# An antibody Fv against a DUF3221 domain-containing protein

The target was a DUF3221 domain-containing protein from Ignatzschineria.

Target sequence (residues named without a prefix): MKKLMLIGSTLLLLAGCATGLEDGLGSYSGKGKVVSIVMNEEGNSEIDVETADKKHIPVIVSGEATVYPGQEVSIKRNSRGFGSVTAL

Starting Fv (heavy chain H: and light chain L:, each numbered sequentially): VH: QVQLQQSGPRLVRPSQTLSLTCAISGDSITRSSLFWSWIRQSPSRGLEWLGRTRYFGSWYNYYAVSVKSRITVNPDTSRNQFTLQLNSVTPEDTALYYCARSYSGIENDDYLDYWGQGTLVTVSS VL: QSALTQPASVSGSPGQSITISCTGTSSDVEDLDSVSWYQQHPDKAPKVLLYDVSKRASGVSSRFSGSKSGNTASLTISGLQAEDQADYHCSSVTDSGLFVFGGGTKLTVL

This is the structural model for those sequences.
Amino acid sequence: MKKLMLIGSTLLLLAGCATGLEDGLGSYSGKGKVVSIVMNEEGNSEIDVETADKKHIPVIVSGEATVYPGQEVSIKRNSRGFGSVTAL
Amino acid sequence: QVQLQQSGPRLVRPSQTLSLTCAISGDSITRSSLFWSWIRQSPSRGLEWLGRTRYFGSWYNYYAVSVKSRITVNPDTSRNQFTLQLNSVTPEDTALYYCARSYSGIENDDYLDYWGQGTLVTVSS
Amino acid sequence: QSALTQPASVSGSPGQSITISCTGTSSDVEDLDSVSWYQQHPDKAPKVLLYDVSKRASGVSSRFSGSKSGNTASLTISGLQAEDQADYHCSSVTDSGLFVFGGGTKLTVL
């Protein structure tokens, strides 16, 4: 549990045993259902995919997303978060 | 214009924690394609990348194996800055320390495009 | 020891072309899929010249070019000028997202 949410980094400054941020993203390949899509400032889409075991897999894909929330998809993502999300 | 401004003590005693701050102007620490790094340089080891942090739905850290047991890079979104903490320092940690931004794009581009001014840190009793 | 190997020094005369090599020596960087090059003048922070093997950063002269063959990336400086005298560093990023620097190359313009 090494981690507290560092969303709003000021929360980190509260003392305690939550000492680190999450380790870097791993590469990922798998399937899931699209939860959300947000276009970032670079014009790429940030897609959150939920797996069958309820884990969330964020992916950055080039340009506008070609998928939509609720859709079943296949994911391929590198360790820096970039990849593809393809409808099944 | 993106600028990175470093601050922190320049003398640290052995076994203590080295702590440096990098303040960012002209950009946001929470942009998902940006990574925020610490690098050091010494005559004996040249440039040595230490670690970076990035925001993508959550904060993620990437640490060099050589320092992973001693390093923490902490973002602070309210102040738009990030810090280096290096524990249990020895004289071998004496170096010129830089912070830097890297951009990572769809083509897996990853390069350090803006650097801080550098802080020479001496570890000595 | 660095996972990227560069020659310690190279030299050339004004107007000539020189090449600085950067060789991956471990499996983590052997493919050199993401190589960048930095120029560093004395007492200055490094400045990016090239990224993604051959792409020039904004404002970088076309005299600087990059290439890759096998596990070796190369920085070529054509039309060598006195101001090119500096240290040159290569870097790569591992599959796990870690940066690695080469040992650096001191370029002397004769």

All structures and outcomes described here were computed rather than measured, and real binding may differ.

## 1. Glycine in place of H:Ser58

With glycine in place of H:Ser58, predicted binding came out about equal to that of the starting design. Neither residue made a lasting contact with the target from this CDR-H2 position, so removing the hydroxyl apparently cost nothing. The starting design was retained.

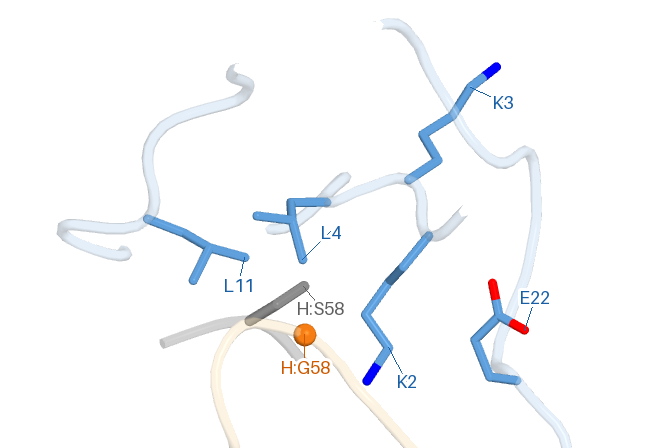
Glycine (orange) in place of H:Ser58 (gray), with target residues including Leu4, Leu11 and Glu22 in blue. Throughout, dashed lines are the polar contacts of just the one model drawn; the discussion ignores those that don't recur across predictions.

## 2. Asparagine in place of H:Ser32

In terms of predicted binding, asparagine in place of H:Ser32 was a step backward from the starting design. The CDR-H1 serine had formed a hydrogen bond with Glu46 on a target strand, whereas the candidate could not be placed reliably on the target. The longer amide may have fitted poorly where a small hydroxyl sufficed. Serine stayed.

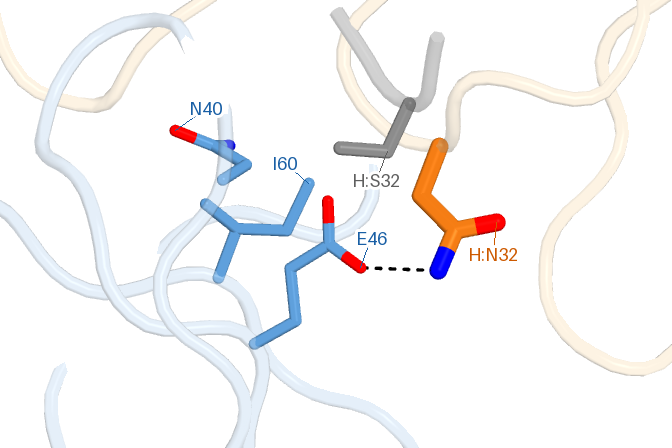
Asparagine in place of H:Ser32, with target Asn40, Glu46 and Ile60.

## 3. Serine in place of H:Ile106

Serine in place of H:Ile106 was compared with the starting design, and the computed outcome was positive for binding. The CDR-H3 isoleucine had rested against Ser62 and Phe82, while serine only grazed Arg80 and Phe82. The binding pose shifted: H:Ser104 left Phe82, and H:Glu107 settled against that ring and formed a hydrogen bond from its backbone to Arg80.

The benefit probably came from what the smaller side chain allowed its neighbours to do. This candidate became the best design so far.

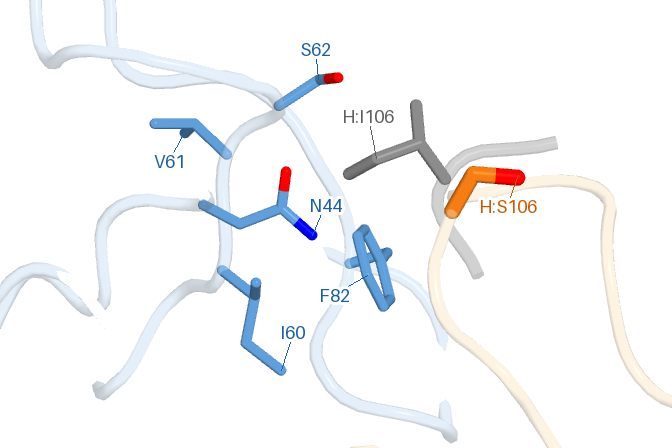
Serine in place of H:Ile106, with target Asn44, Ser62 and Phe82.

## 4. Methionine in place of H:Glu107

With methionine in place of H:Glu107, modelled binding roughly matched that of the best design so far. Methionine preserved both the backbone hydrogen bond to Arg80 and the packing against Phe82, and also reached Gly83. Neither preserved contact requires a negative charge, which may explain the tolerance. Glutamate was kept.

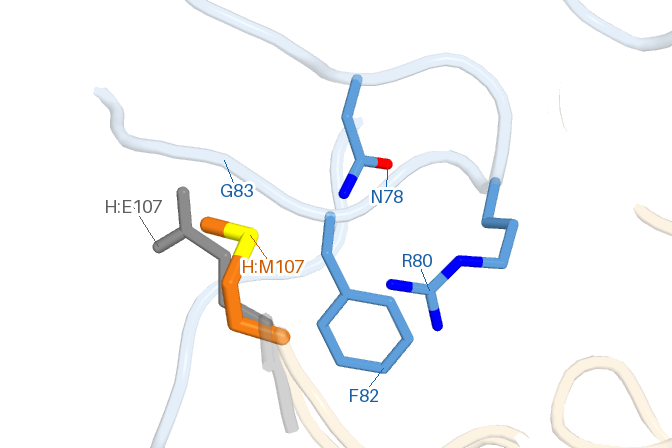
Methionine in place of H:Glu107, with target Arg80, Phe82 and Gly83.

## 5. Tyrosine in place of H:Phe56

For predicted binding, tyrosine in place of H:Phe56 was a setback from the best design so far. The CDR-H2 phenylalanine had lain on a largely nonpolar patch formed by Leu25, Glu46, Pro58, Val59 and Ile60. Tyrosine kept most of this packing and hydrogen-bonded to the Val59 backbone, while H:Tyr103 gained a hydrogen bond to Glu42.

Stripping water from the added hydroxyl may have cost more than the new bonds returned. The mutation was dropped.

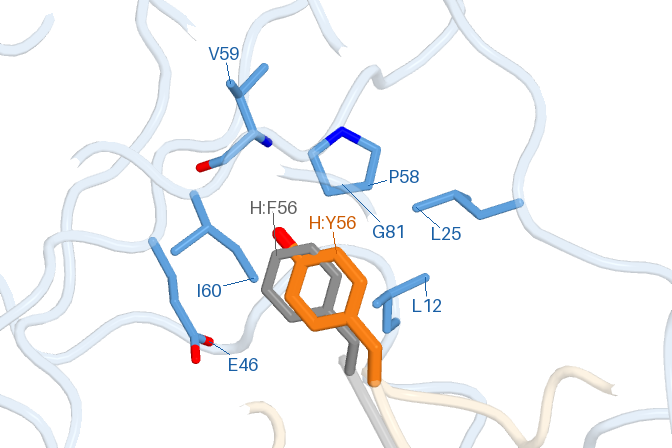
Tyrosine in place of H:Phe56, with target Leu25, Glu46, Pro58, Val59 and Ile60.

## 6. Glutamine in place of H:Asp110

Glutamine in place of H:Asp110, set against the best design so far, gave a strongly negative computed outcome for binding. The CDR-H3 aspartate had lain against Arg80 and formed a salt bridge with it. With the longer, neutral glutamine, no dependable bound arrangement emerged, suggesting that the charge pair anchored the interface. Aspartate remained.

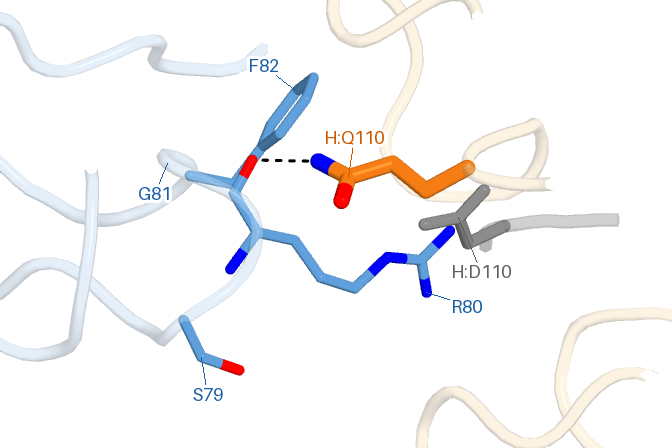
Glutamine in place of H:Asp110, with target Ser79, Arg80, Gly81 and Phe82.

## 7. Glutamate in place of H:Asp110

With glutamate in place of H:Asp110, predicted binding came out weaker than for the best design so far. Both the salt bridge and the packing with Arg80 survived, so the contacts did not explain the loss. The extra methylene perhaps made the pairing geometry less favorable. The candidate was set aside.

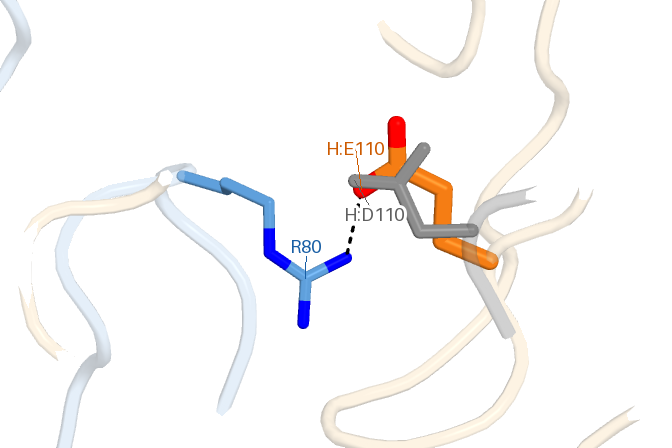
Glutamate in place of H:Asp110, with target Arg80.

## 8. Lysine in place of H:Phe56

In terms of expected binding, lysine in place of H:Phe56 was a long step backward from the best design so far. Phenylalanine had covered the patch around Leu25, Pro58 and Ile60, but the lysine candidate's position on the target was uncertain. A charged group was probably ill suited to this mostly hydrophobic surface, even with Glu46 nearby. Phenylalanine stayed.

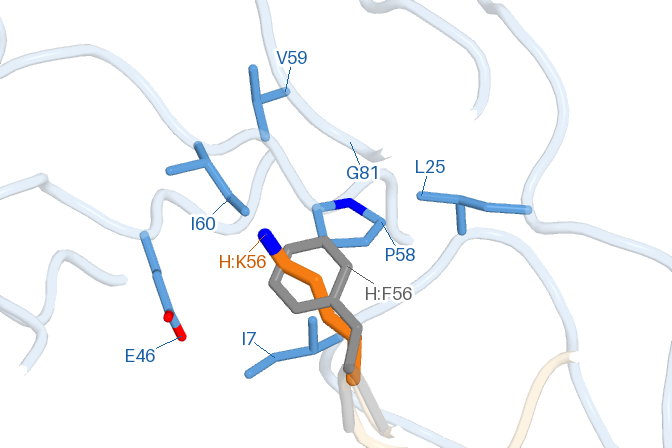
Lysine in place of H:Phe56, overlaid on the earlier design's pose, with target Leu25, Glu46, Pro58 and Ile60.

## 9. Tyrosine in place of H:Trp59

Tyrosine in place of H:Trp59 was compared with the best design so far, and the computed outcome was flat for binding. The CDR-H2 tryptophan had leaned on Leu21, whereas the smaller ring merely brushed Thr19 and Gly20. The Leu21 contact therefore seemed to contribute little. Tryptophan was retained.

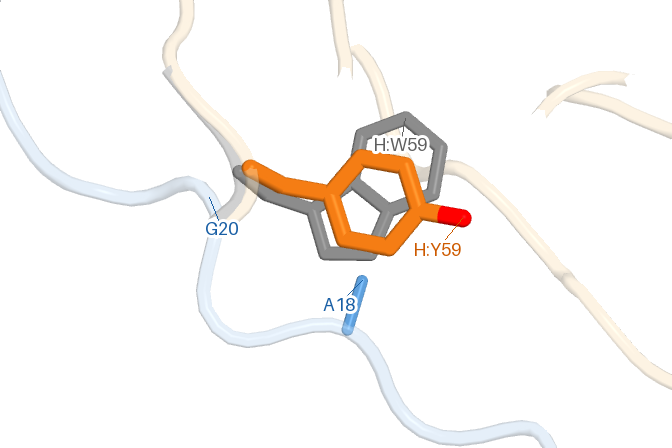
Tyrosine in place of H:Trp59, with the earlier binder overlaid on the new pose, beside target Ala18 and Gly20.

## 10. Arginine in place of H:Tyr103

With arginine in place of H:Tyr103, modelled binding was weaker than for the best design so far. The CDR-H3 tyrosine had rested against Glu42 in a target loop. Arginine, although opposite in charge to that glutamate, found no stable partner, and H:Ser104 lost its hydrogen bond to Arg80. The ring may have supported the loop in a way that a flexible chain could not. The mutation was not kept.

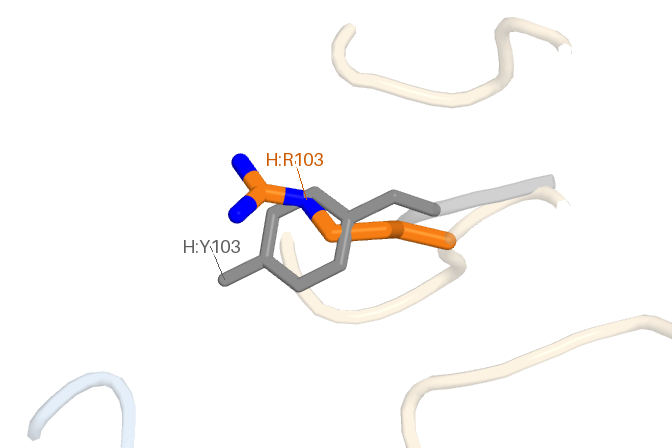
Arginine in place of H:Tyr103, with the earlier binder overlaid on the new pose and no target residue near enough to show.

## 11. Glutamine in place of L:Ser96

For predicted binding, glutamine in place of L:Ser96 was neither a gain nor a loss relative to the best design so far. Both residues made only glancing contact with Ser79 from CDR-L3. Elsewhere, a hydrogen bond between the backbones of H:Asn61 and Glu22 disappeared without evident cost. Serine remained.

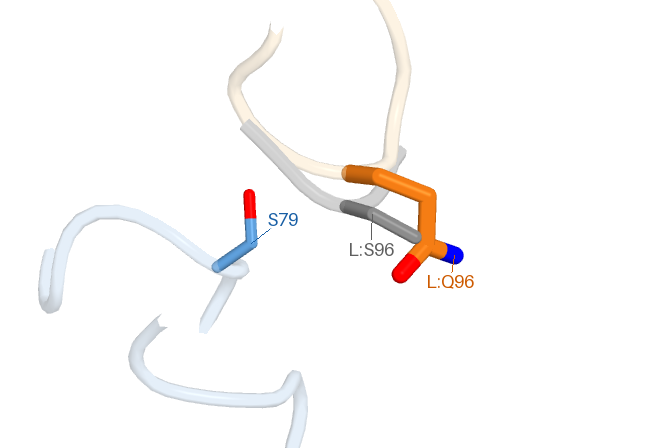
Glutamine in place of L:Ser96, with target Ser79.

## 12. Valine in place of H:Ser106

Valine in place of H:Ser106, weighed against the best design so far, gave a negative computed outcome for binding. Where serine had hardly met the target, valine pressed against Ser62, as isoleucine had. H:Ser104 returned to Phe82, H:Glu107 lost its packing there, and framework H:Tyr62 lost a hydrogen bond to the Leu25 backbone.

Both branched, hydrophobic residues thus appeared to hold CDR-H3 in a less favorable arrangement. Serine was kept.

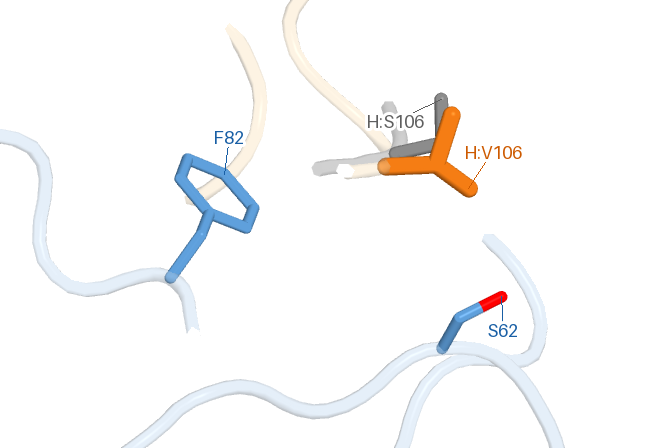
Valine in place of H:Ser106, with target Ser62 and Phe82.

## 13. Valine in place of H:Ser104

With valine in place of H:Ser104, expected binding came out level with the best design so far. This CDR-H3 position exchanged a hydrogen bond to Arg80 for packing against Phe82, and the backbone of H:Asp109 also lost its bond to Arg80. The nonpolar gain may have offset the polar losses. The mutation was not carried forward.

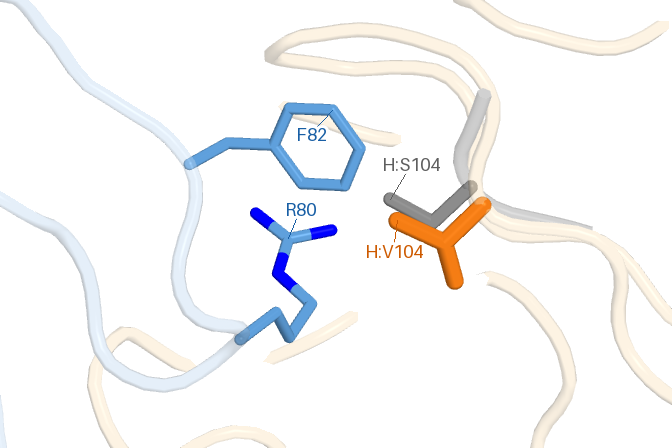
Valine in place of H:Ser104, with target Arg80 and Phe82.

## 14. Lysine in place of H:Tyr60

In terms of modelled binding, lysine in place of H:Tyr60 neither improved on nor fell behind the best design so far. The CDR-H2 tyrosine had stretched along Glu22, Gly24 and Leu25, while lysine touched only Gly24. Broad side-chain coverage of this target loop seemed dispensable. Tyrosine stayed.

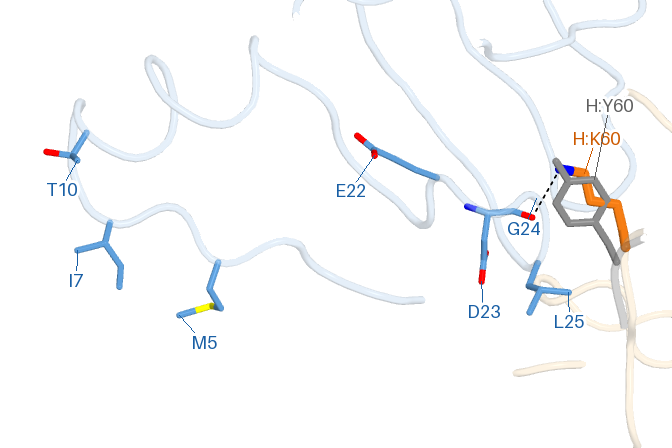
Lysine in place of H:Tyr60, with target Glu22, Asp23, Gly24 and Leu25.

## 15. Proline in place of H:Gly105

Proline in place of H:Gly105 was compared with the best design so far, and the computed outcome was positive for binding. Proline kept glycine's backbone hydrogen bond to Asn44 and added packing against Glu42. On either side, new hydrogen bonds joined H:Tyr103 to Glu42 and H:Glu107 to Asn78.

Proline restricts a backbone that glycine leaves flexible, so it may have steadied CDR-H3 in a shape that suited the target. This candidate, which also carried H:Ser106, became the best design so far.

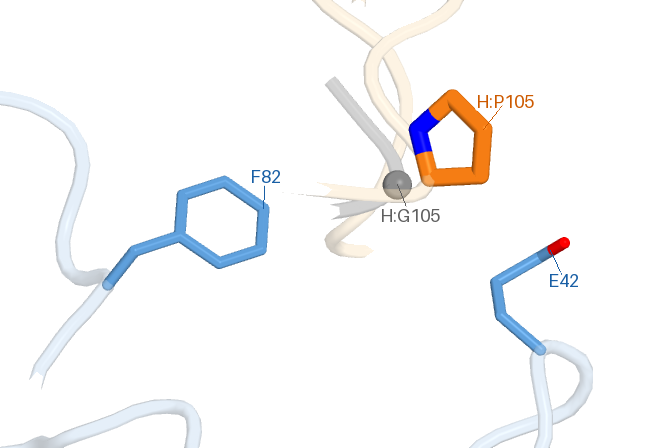
Proline in place of H:Gly105, with target Glu42 and Phe82.

## 16. Glutamate in place of H:Asp110, alongside H:Pro105

With glutamate in place of H:Asp110 in the proline-bearing loop, predicted binding came out weaker than for the best design so far. The salt bridge and packing with Arg80 again persisted, but H:Pro105 lost its contact with Glu42 and H:Glu107 its hydrogen bond to Asn78. Accommodating the longer acid may have disturbed the rest of the loop. Aspartate was retained.

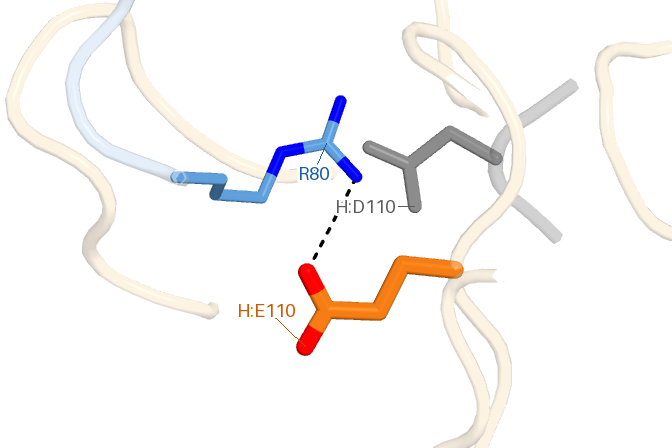
Glutamate in place of H:Asp110, with target Arg80.

## 17. Leucine in place of H:Phe56

In terms of predicted binding, leucine in place of H:Phe56 was an improvement over the best design so far. Leucine stayed against the strand residues Glu46, Pro58 and Ile60 but no longer reached Leu25 or Val59, so the contacts alone did not account for the gain.

Taken with tyrosine and lysine, the result suggested that this patch preferred a nonpolar side chain and accommodated a compact one more easily than a ring. Leucine joined H:Pro105 and H:Ser106 in the best design so far.

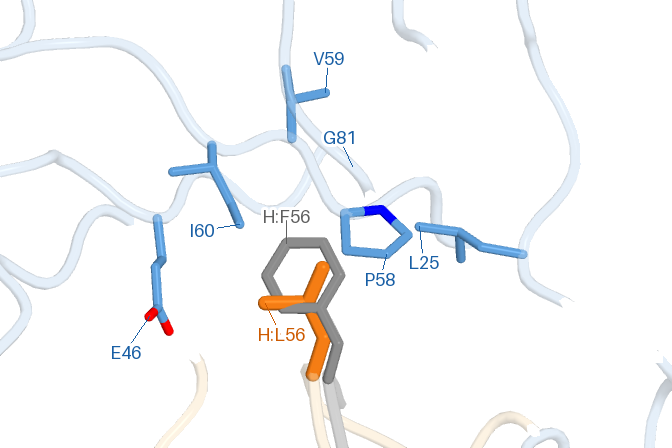
Leucine in place of H:Phe56, with target Leu25, Glu46, Pro58, Val59 and Ile60.

## 18. Aspartate in place of H:Glu107

Aspartate in place of H:Glu107, set against the best design so far, left computed binding essentially flat. The shorter acid preserved the hydrogen bond to Asn78, the backbone bond to Arg80 and the packing against Phe82, and added a salt bridge with Arg80. That bridge perhaps offered little because H:Asp110 already paired with the arginine. Glutamate remained.

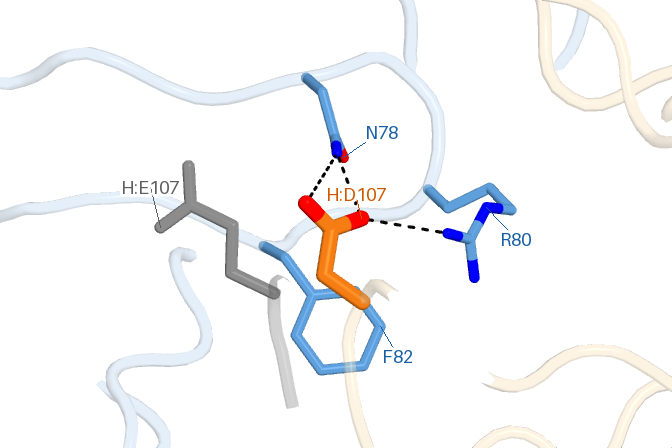
Aspartate in place of H:Glu107, with target Asn78, Arg80 and Phe82.

## The final design and what the predictions favored

The best design overall carried leucine in place of H:Phe56, proline in place of H:Gly105 and serine in place of H:Ile106. Its predicted binding was far better than that of the starting design, and its interface was modelled with confidence.

Final sequence: VH: QVQLQQSGPRLVRPSQTLSLTCAISGDSITRSSLFWSWIRQSPSRGLEWLGRTRYLGSWYNYYAVSVKSRITVNPDTSRNQFTLQLNSVTPEDTALYYCARSYSPSENDDYLDYWGQGTLVTVSS VL: QSALTQPASVSGSPGQSITISCTGTSSDVEDLDSVSWYQQHPDKAPKVLLYDVSKRASGVSSRFSGSKSGNTASLTISGLQAEDQADYHCSSVTDSGLFVFGGGTKLTVL

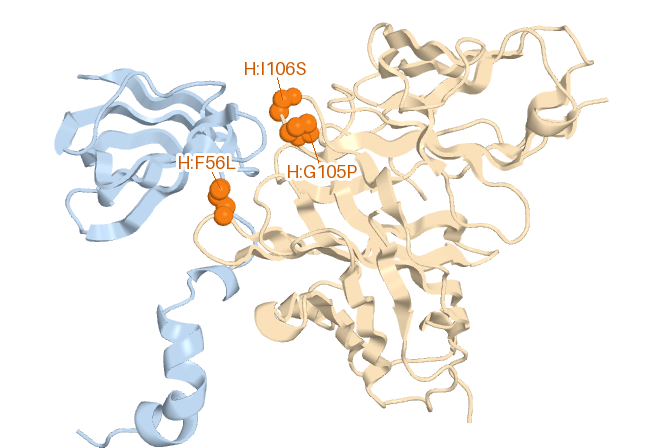
The whole final complex, with the target in pale blue, the binder in pale orange and the side chains that differ from the start as orange spheres.

The predictions favored a binder organized around the target's Arg80, with a short acid at H:Asp110 as its partner. H:Phe35 lay against the same arginine, while H:Arg54, H:Ser104 and the H:Glu107 backbone formed hydrogen bonds with it. Neighbouring Ser79 was held by H:Tyr62 and the backbones of L:Asp95 and L:Gly97, although these positions were never varied.

The target's acidic residues were met by a small hydroxyl at H:Ser32 for Glu46, an aromatic ring at H:Tyr103 for Glu42, and untested salt bridges from H:Arg31 to Glu41 and Glu42 and from H:Lys68 to Asp23. The patch around Pro58 and Ile60 favored a compact hydrophobic residue, H:Leu56. CDR-H3 fared best with rigid H:Pro105 followed by small, polar H:Ser106. H:Ser58, H:Trp59, H:Tyr60, H:Ser104, H:Glu107 and L:Ser96 tolerated the replacements tried, without benefit.

The predictions argued most strongly against neutral glutamine opposite Arg80 and lysine on the nonpolar patch. They also disfavored tyrosine on that patch, a longer acid in place of H:Asp110, asparagine in place of H:Ser32, arginine in place of H:Tyr103, and a branched hydrophobic side chain in place of H:Ser106.